# A nanobody against an actinomycete carrier domain

The nanobody covers an acidic surface on a carrier domain-containing protein from Actinomycetes, where helices and adjoining loops present carboxylates alongside exposed hydrophobic side chains. All structures and binding effects described here come from computation rather than measurement.

Target sequence: MVPSAFVVLDELPLTANGKLDRRALPAPAAGTAGTEYMAPETDTERVLVAIWSEVLGAERVGTTDGYFELGGDSVQSLLISSQATALFDVAVSPREVMTARTVAGLAELVENKILSEVELAEFDDRSNDDRSRRPR

Starting nanobody: EVQLVESGGGLVQPGGSLRLSCAASDYLSSLLSVGWYRQAPGKGREFVAAILSSGSTRYADSVKGRFTISRDNSKNTVYLQMNSLRAEDTAVYYCAAISLRDRGRRYWGQGTQVTVSS

This is the structural model for those sequences.
Amino acid sequence: MVPSAFVVLDELPLTANGKLDRRALPAPAAGTAGTEYMAPETDTERVLVAIWSEVLGAERVGTTDGYFELGGDSVQSLLISSQATALFDVAVSPREVMTARTVAGLAELVENKILSEVELAEFDDRSNDDRSRRPR
Amino acid sequence: EVQLVESGGGLVQPGGSLRLSCAASDYLSSLLSVGWYRQAPGKGREFVAAILSSGSTRYADSVKGRFTISRDNSKNTVYLQMNSLRAEDTAVYYCAAISLRDRGRRYWGQGTQVTVSS
Repeated sequence: MVPSAFVVLDELPLTANGKLDRRALPAPAAGTAGTEYMAPETDTERVLVAIWSEVLGAERVGTTDGYFELGGDSVQSLLISSQATALFDVAVSPREVMTARTVAGLAELVENKILSEVELAEFDDRSNDDRSRRPR
Repeated sequence: EVQLVESGGGLVQPGGSLRLSCAASDYLSSLLSVGWYRQAPGKGREFVAAILSSGSTRYADSVKGRFTISRDNSKNTVYLQMNSLRAEDTAVYYCAAISLRDRGRRYWGQGTQVTVSS
């Protein structure tokens, strides 16, 4: 089994050690008016910046740039959420994209969903959690 | 593959302090979570604290206010500052990480013993 996040990392510009090569990421460009550019600092943010840049046609997406200020709409939020769902293997809805409003916000939401699924899988043992059950 | 190396465990009196370190072989930016679990004799492994890639922290109720998790990205190291230690904190403490790249698997360190005894 190959997790979707693993496949995404294999397509990113990685160093020989499998770490993300920050020098291979697109150079910063002028961001939205009135917002200071904030470069992605985590691998999750780098993946989401790539998705947003492709879908929105934006030359440069900072992690605090506003979704709507970048020209995002409900159709584009469907495309972003669909790609994020596929790449991260957690459900991301168009509403969550729009409500998060920024790559940084969406990255946090995505990471929390991943961590919740990992934590829930560890609590599937009856001795650790007797209040709920989910398929693995 | 992520390797995790713990250090800083030992014997301490009740009320004392210890600082655990967990050095990672990869950049912390590629890890979704680095945290600490502990296992007391005859018990299952339980969550203690975690720091997420965003910098957000989480704590088990039993350690809130006494333990503080932090990180130093330049050293690829996560720390657990344990204050006001009690006998019930006696356990083997394990560092654990979840990688974005292989999130179906949690990576574990070897564990470090913490003993709180008079």

Numbering is sequential along each chain, not by an antibody scheme. Mutations are always in the nanobody, and each variant is built on and compared with the running best, initially the starting design.

## The helical face and the Asp43 patch

Arg58Asp replaces a CDR2 arginine that hydrogen-bonds to target Asn112. The variant ranks worse and cannot be placed reliably on the target. It may suffer from losing that bond while bringing negative charge toward an acidic helix.

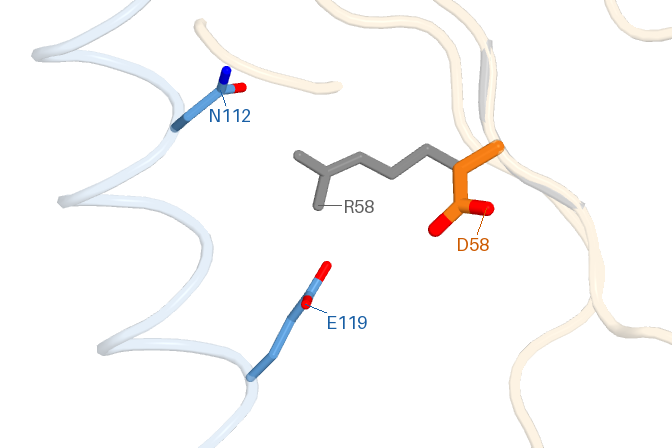
Arg58Asp near target Asn112 and Glu119, overlaid on the earlier pose, with the old side chain gray, the new one orange and target residues blue. These views use one predicted model apiece and draw its polar contacts as dashes; the text goes by what most predictions agree on, which may be fewer bonds.

Ser29Gln and Arg101Tyr come together. Ser29 in CDR1 makes a backbone-to-backbone hydrogen bond with target Asp43, while Arg101 in CDR3 only grazes target Gly18. Predicted binding is greatly improved, and this becomes the running best. Gln29 keeps the backbone bond, and Tyr101 both hydrogen-bonds to Asp43 and rests against it, plausibly anchoring CDR3. The pose shifts, bringing binder Leu32 onto target Leu115 and breaking Arg58's bond to Asn112.

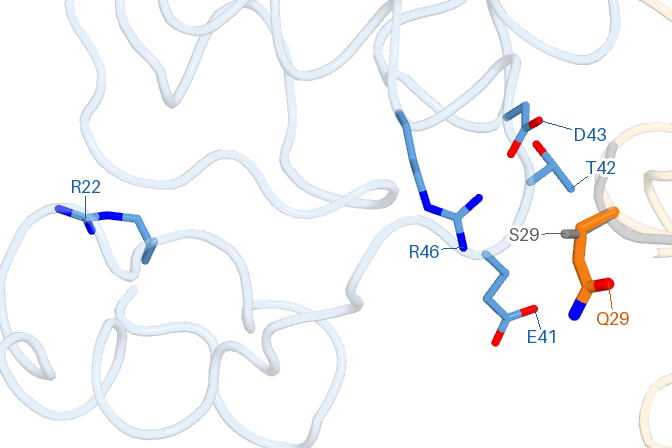
Ser29Gln beside target Glu41, Thr42, Asp43 and Arg46.

Leu100Phe and Tyr101Val alter neighbouring CDR3 residues: Leu100 lies against target Asp43 and Phe88, and Tyr101 holds Asp43. The predicted loss is large, with no dependable pose. Valine lacks the hydroxyl and phenylalanine may crowd the site, but their effects cannot be separated.

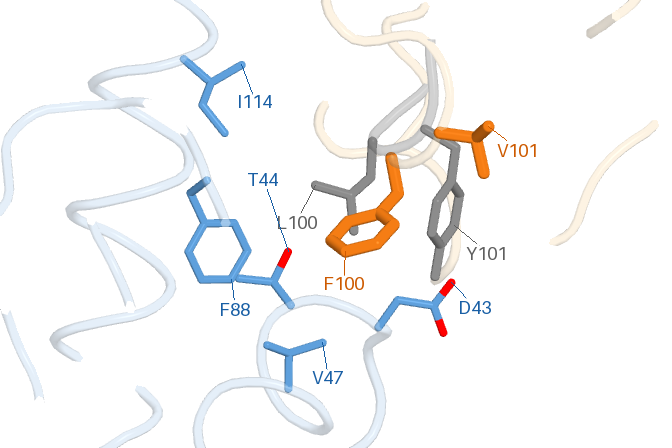
Leu100Phe and Tyr101Val near target Asp43, Thr44 and Phe88.

Ser30Tyr, Leu52Pro and Tyr101Arg span all three CDRs. Ser30 brushes target Asp43, Leu52 sits on target Leu115, and Tyr101 bonds to Asp43. The variant is far inferior by the score, and its placement is uncertain. Added bulk, a constrained backbone and the missing tyrosine could each contribute.

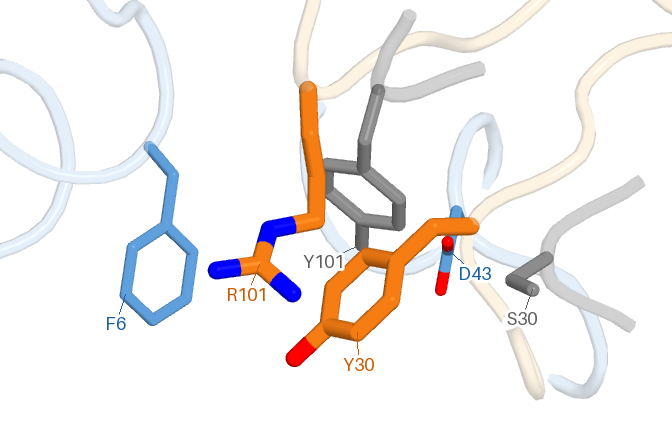
Tyr101Arg and Ser30Tyr with target Phe6 and Asp43.

Arg58Asn, Leu100Ala and Arg103Pro are combined next. Arg58 now forms a salt bridge with target Glu119, Leu100 contacts Asp43 and Phe88, and Arg103 in CDR3 bonds to the Phe88 backbone while leaning on target Ile114. Predicted binding is sharply reduced, and no convincing complex emerges. Shortening all three side chains probably removes too much contact.

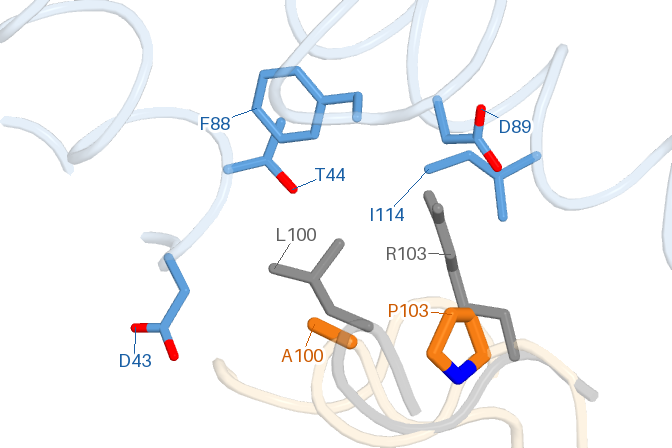
Arg103Pro and Leu100Ala, overlaid on the earlier pose, near target Asp43, Phe88 and Ile114.

Tyr101Arg alone exchanges the ring on target Asp43 for the original arginine. It ranks far worse and has no trustworthy pose. Although arginine could pair with aspartate, the site appears to prefer tyrosine's flat ring and hydroxyl.

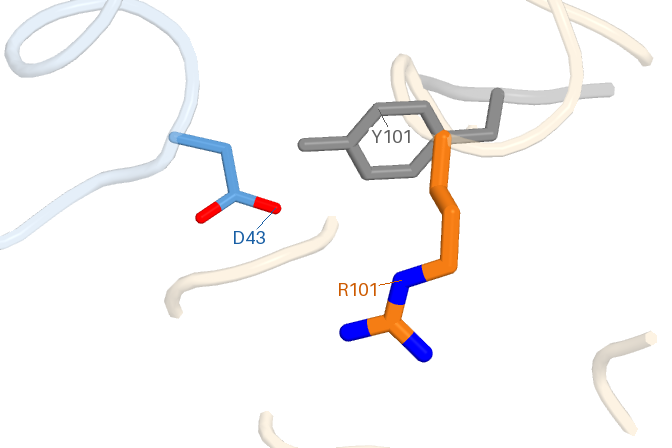
Tyr101Arg beside target Asp43.

Gln29Ser reverts a residue that holds target Asp43 through its backbone. The variant is predicted to bind more tightly and becomes the running best. Ser29 retains that bond, adds another to Asp43 and nestles against target Thr42, suggesting that a short polar side chain fits best. With Arg101Tyr now the only difference from the start, the earlier gain can be assigned to the tyrosine.

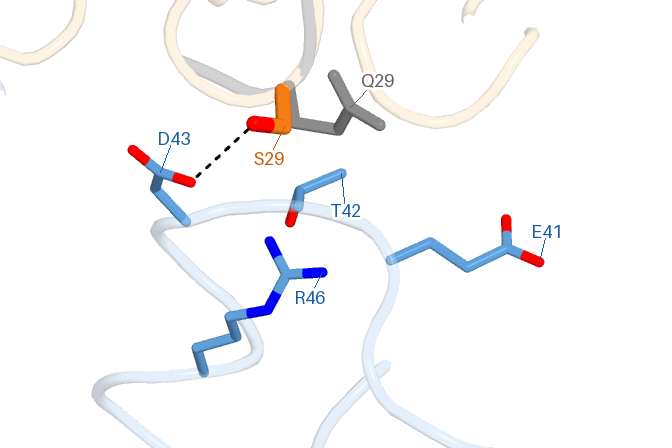
Gln29Ser near target Thr42 and Asp43, with the old binder overlaid on the new pose.

## CDR2 and the centre of the interface

Ala50Ser, Leu52Phe and Arg58Asp all fall in CDR2. Leu52 rests on target Leu115, while Ala50 and, by now, Arg58 have no persistent partner. The result is a predicted gain, and all three are carried forward. In a shifted pose, Phe52 spans Leu115 and the target's C-terminal Pro135 and Arg136. Asp58 forms a salt bridge with Arg136, framework Phe47 lies against that arginine, and Ser50 just reaches it. Asp58, unfavourable earlier, probably suits this setting because it now has a positive partner.

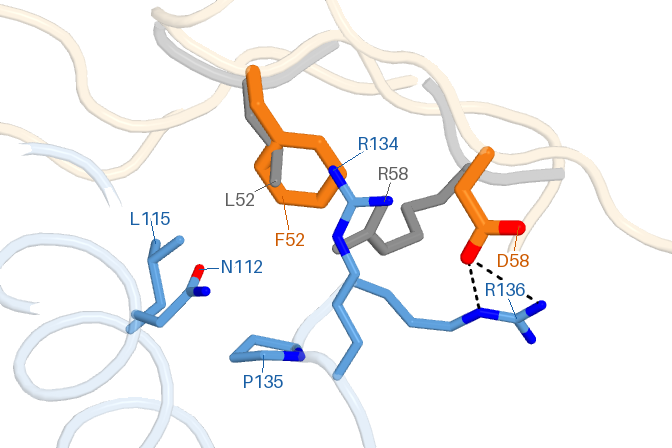
Leu52Phe and Arg58Asp with target Leu115, Pro135 and Arg136.

Tyr101Arg is tried in this new background, where the tyrosine still bonds to and covers target Asp43. Predicted binding again falls steeply, leaving the pose unresolved. The added CDR2 contacts apparently cannot compensate.

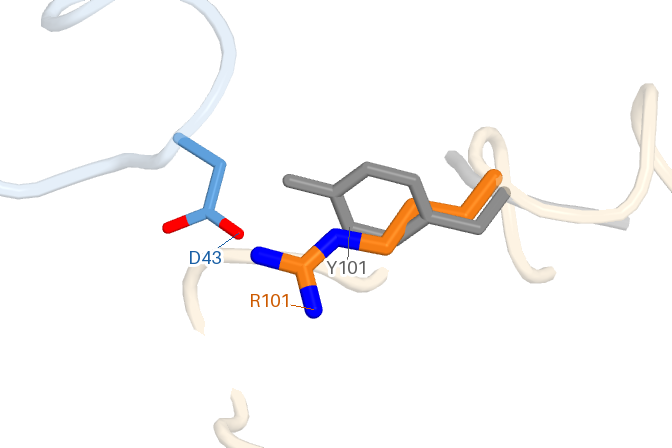
Tyr101Arg near target Asp43, overlaid on the earlier pose.

Leu32Phe enlarges a CDR1 residue seated among target Glu111, Ile114 and Leu115. The variant is predicted to bind much more weakly and finds no reliable position. A rigid ring is probably too bulky for the space that leucine fills.

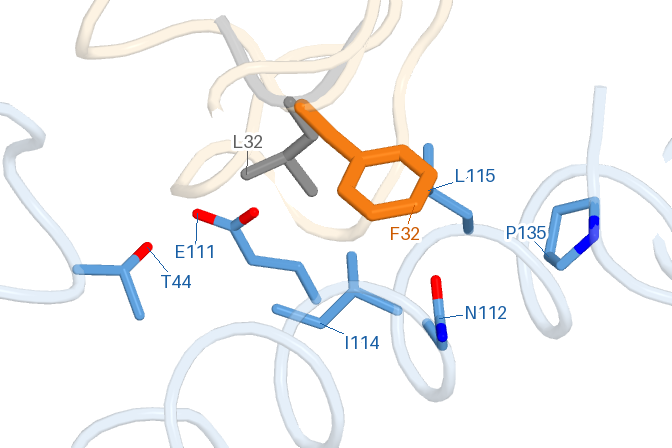
Leu32Phe, overlaid on the earlier pose, among target Glu111, Ile114 and Leu115.

## CDR3 along the acidic helix

Ser30Thr is paired with Arg103Gly. Ser30 only skims target Asp43, whereas Arg103 bonds to the target's Phe88 backbone and lies across Phe88 and Ile114. The pair ranks far worse, without a credible pose. Losing the arginine's contacts and loosening the loop is a plausible cause, though threonine may also contribute.

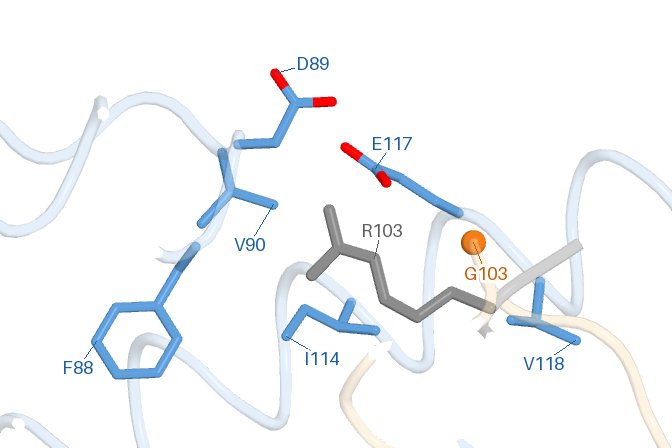
Arg103Gly, overlaid on the earlier pose, near target Phe88, Asp89 and Ile114.

Arg106Tyr replaces a CDR3 residue that lies along target Glu122 and forms a salt bridge with it. A large predicted loss follows. Tyr106 contacts target Val118 and Glu122, but the pose moves, and binder Phe47 and Asp58 both lose Arg136. Packing seems a poor substitute for charge pairing here.

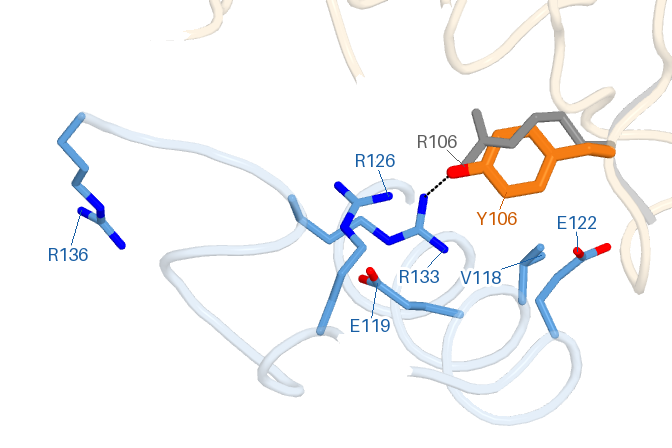
Arg106Tyr with target Val118, Glu119, Glu122 and Arg136.

Arg106Ser puts a small polar residue in place of the same partner of target Glu122. This too is far inferior by the score, and its binding mode is uncertain. Since neither neutral replacement serves, the positive charge probably matters.

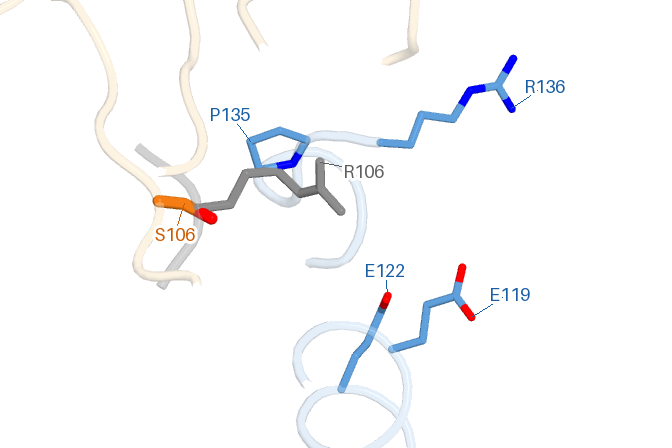
Arg106Ser near target Glu119 and Glu122.

Gly104Arg adds a side chain at a CDR3 position with no lasting target contact. Predicted binding is improved, making this the running best. Arg104 bonds to the target's Phe88 backbone, lies on Ile114 and forms a salt bridge with Glu117. Its long aliphatic stem and charged tip seem well matched to a hydrophobic patch with an acidic rim.

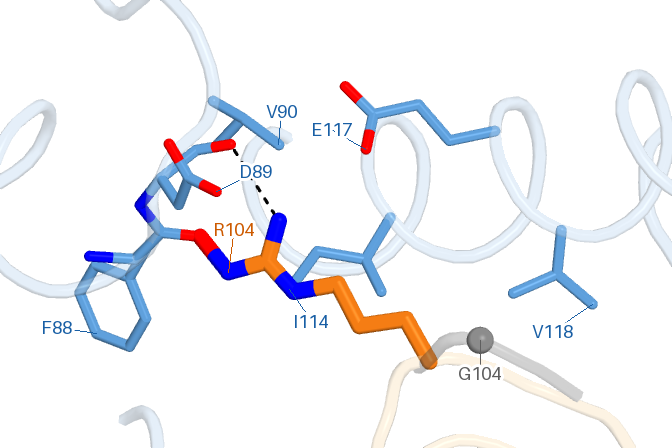
Gly104Arg among target Phe88, Ile114 and Glu117.

## Contacts of CDR2 and CDR3

Asp58Asn, Tyr101Arg and Arg104Tyr change the partners of target Arg136, of Asp43, and of Phe88, Ile114 and Glu117, respectively. The variant ranks far worse and cannot be positioned with confidence. Tyr101Arg alone causes large predicted losses in earlier backgrounds, so little can be inferred about the other two.

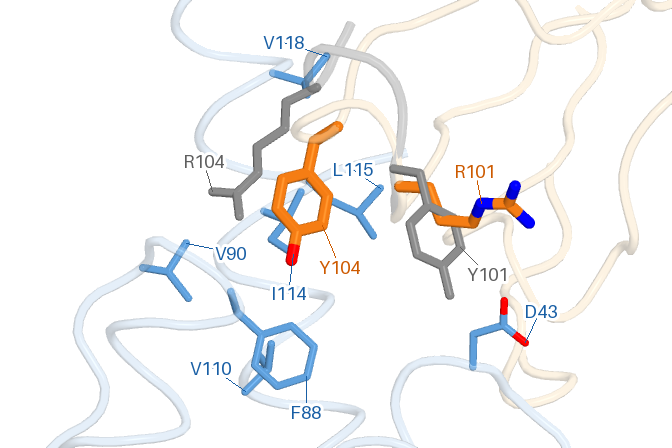
Arg104Tyr and Tyr101Arg, overlaid on the earlier pose, near target Asp43, Phe88 and Ile114.

Phe52Ser and Tyr101Asn remove two rings, one on target Leu115, Pro135 and Arg136, the other on Asp43. Predicted binding is greatly reduced. The pose shifts and neither new residue keeps a stable contact, probably because both are too short to cover these surfaces.

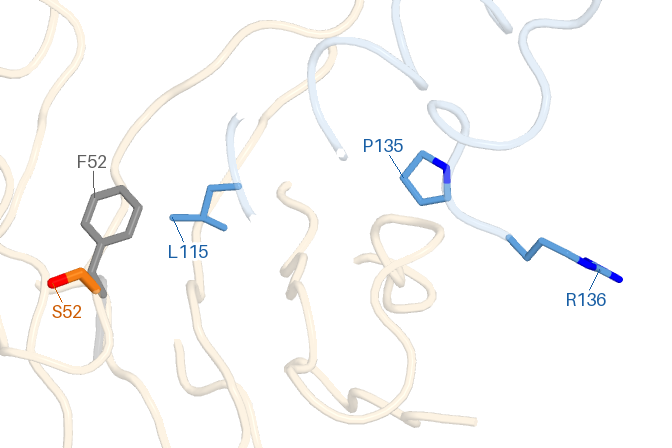
Phe52Ser near target Leu115, Pro135 and Arg136.

Ser50Ala removes the hydroxyl from a residue that, in the running best, hydrogen-bonds to the backbone of target Arg136. The predicted loss is large. Ala50 makes no sustained contact, the pose changes, and binder Arg104 loses its salt bridge with Glu117. This small polar group appears to help hold the whole nanobody in register.

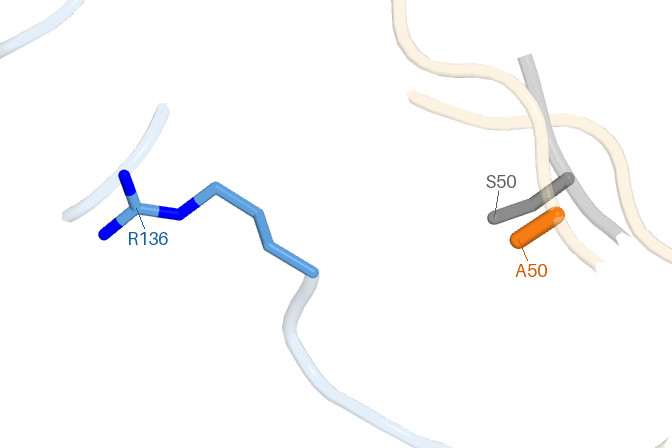
Ser50Ala beside target Arg136.

## What the target asks of a binder

The overall best design carries Ala50Ser, Leu52Phe, Arg58Asp, Arg101Tyr and Gly104Arg. It ranks far better than the start, and its interface is modelled with confidence.

Final nanobody: EVQLVESGGGLVQPGGSLRLSCAASDYLSSLLSVGWYRQAPGKGREFVASIFSSGSTDYADSVKGRFTISRDNSKNTVYLQMNSLRAEDTAVYYCAAISLYDRRRRYWGQGTQVTVSS

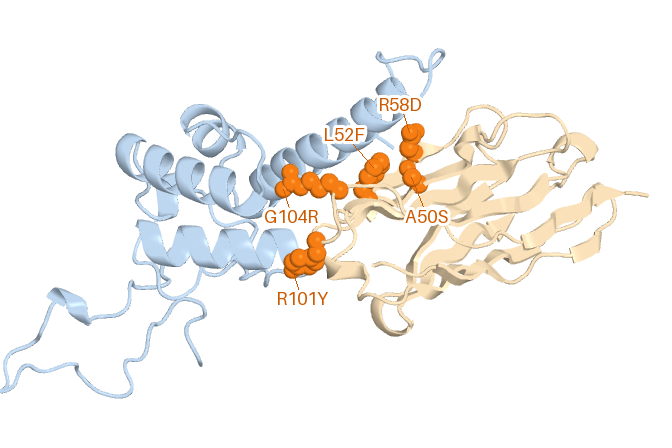
The final complex, with the target pale blue, the binder pale orange and side chains that differ from the start shown as orange spheres.

At target Asp43, the predictions favor a tyrosine at binder position 101, supported by a small serine at 29 and with Leu100 reaching across to target Phe88. The target's hydrophobic Ile114, Leu115 and Val118 are covered by aliphatic residues, binder Leu32 and Ile98, while binder Ser53 bonds to nearby Glu111.

Charge is favored where it has a specific partner: arginine at 104 for target Glu117, and at 106 for Glu119 and Glu122. The target's terminal Arg136 calls for different chemistry, with a hydroxyl at 50, the rings of Phe47 and Phe52, and Asp58, although the support for Phe52 and Asp58 comes from combined mutations.

The predictions argue against replacing Tyr101, even with arginine, and against enlarging Leu32, neutralizing Arg106 or removing the Ser50 hydroxyl. They also disfavor an acid at 58 without the accompanying CDR2 changes and, less directly, glycine or proline at 103.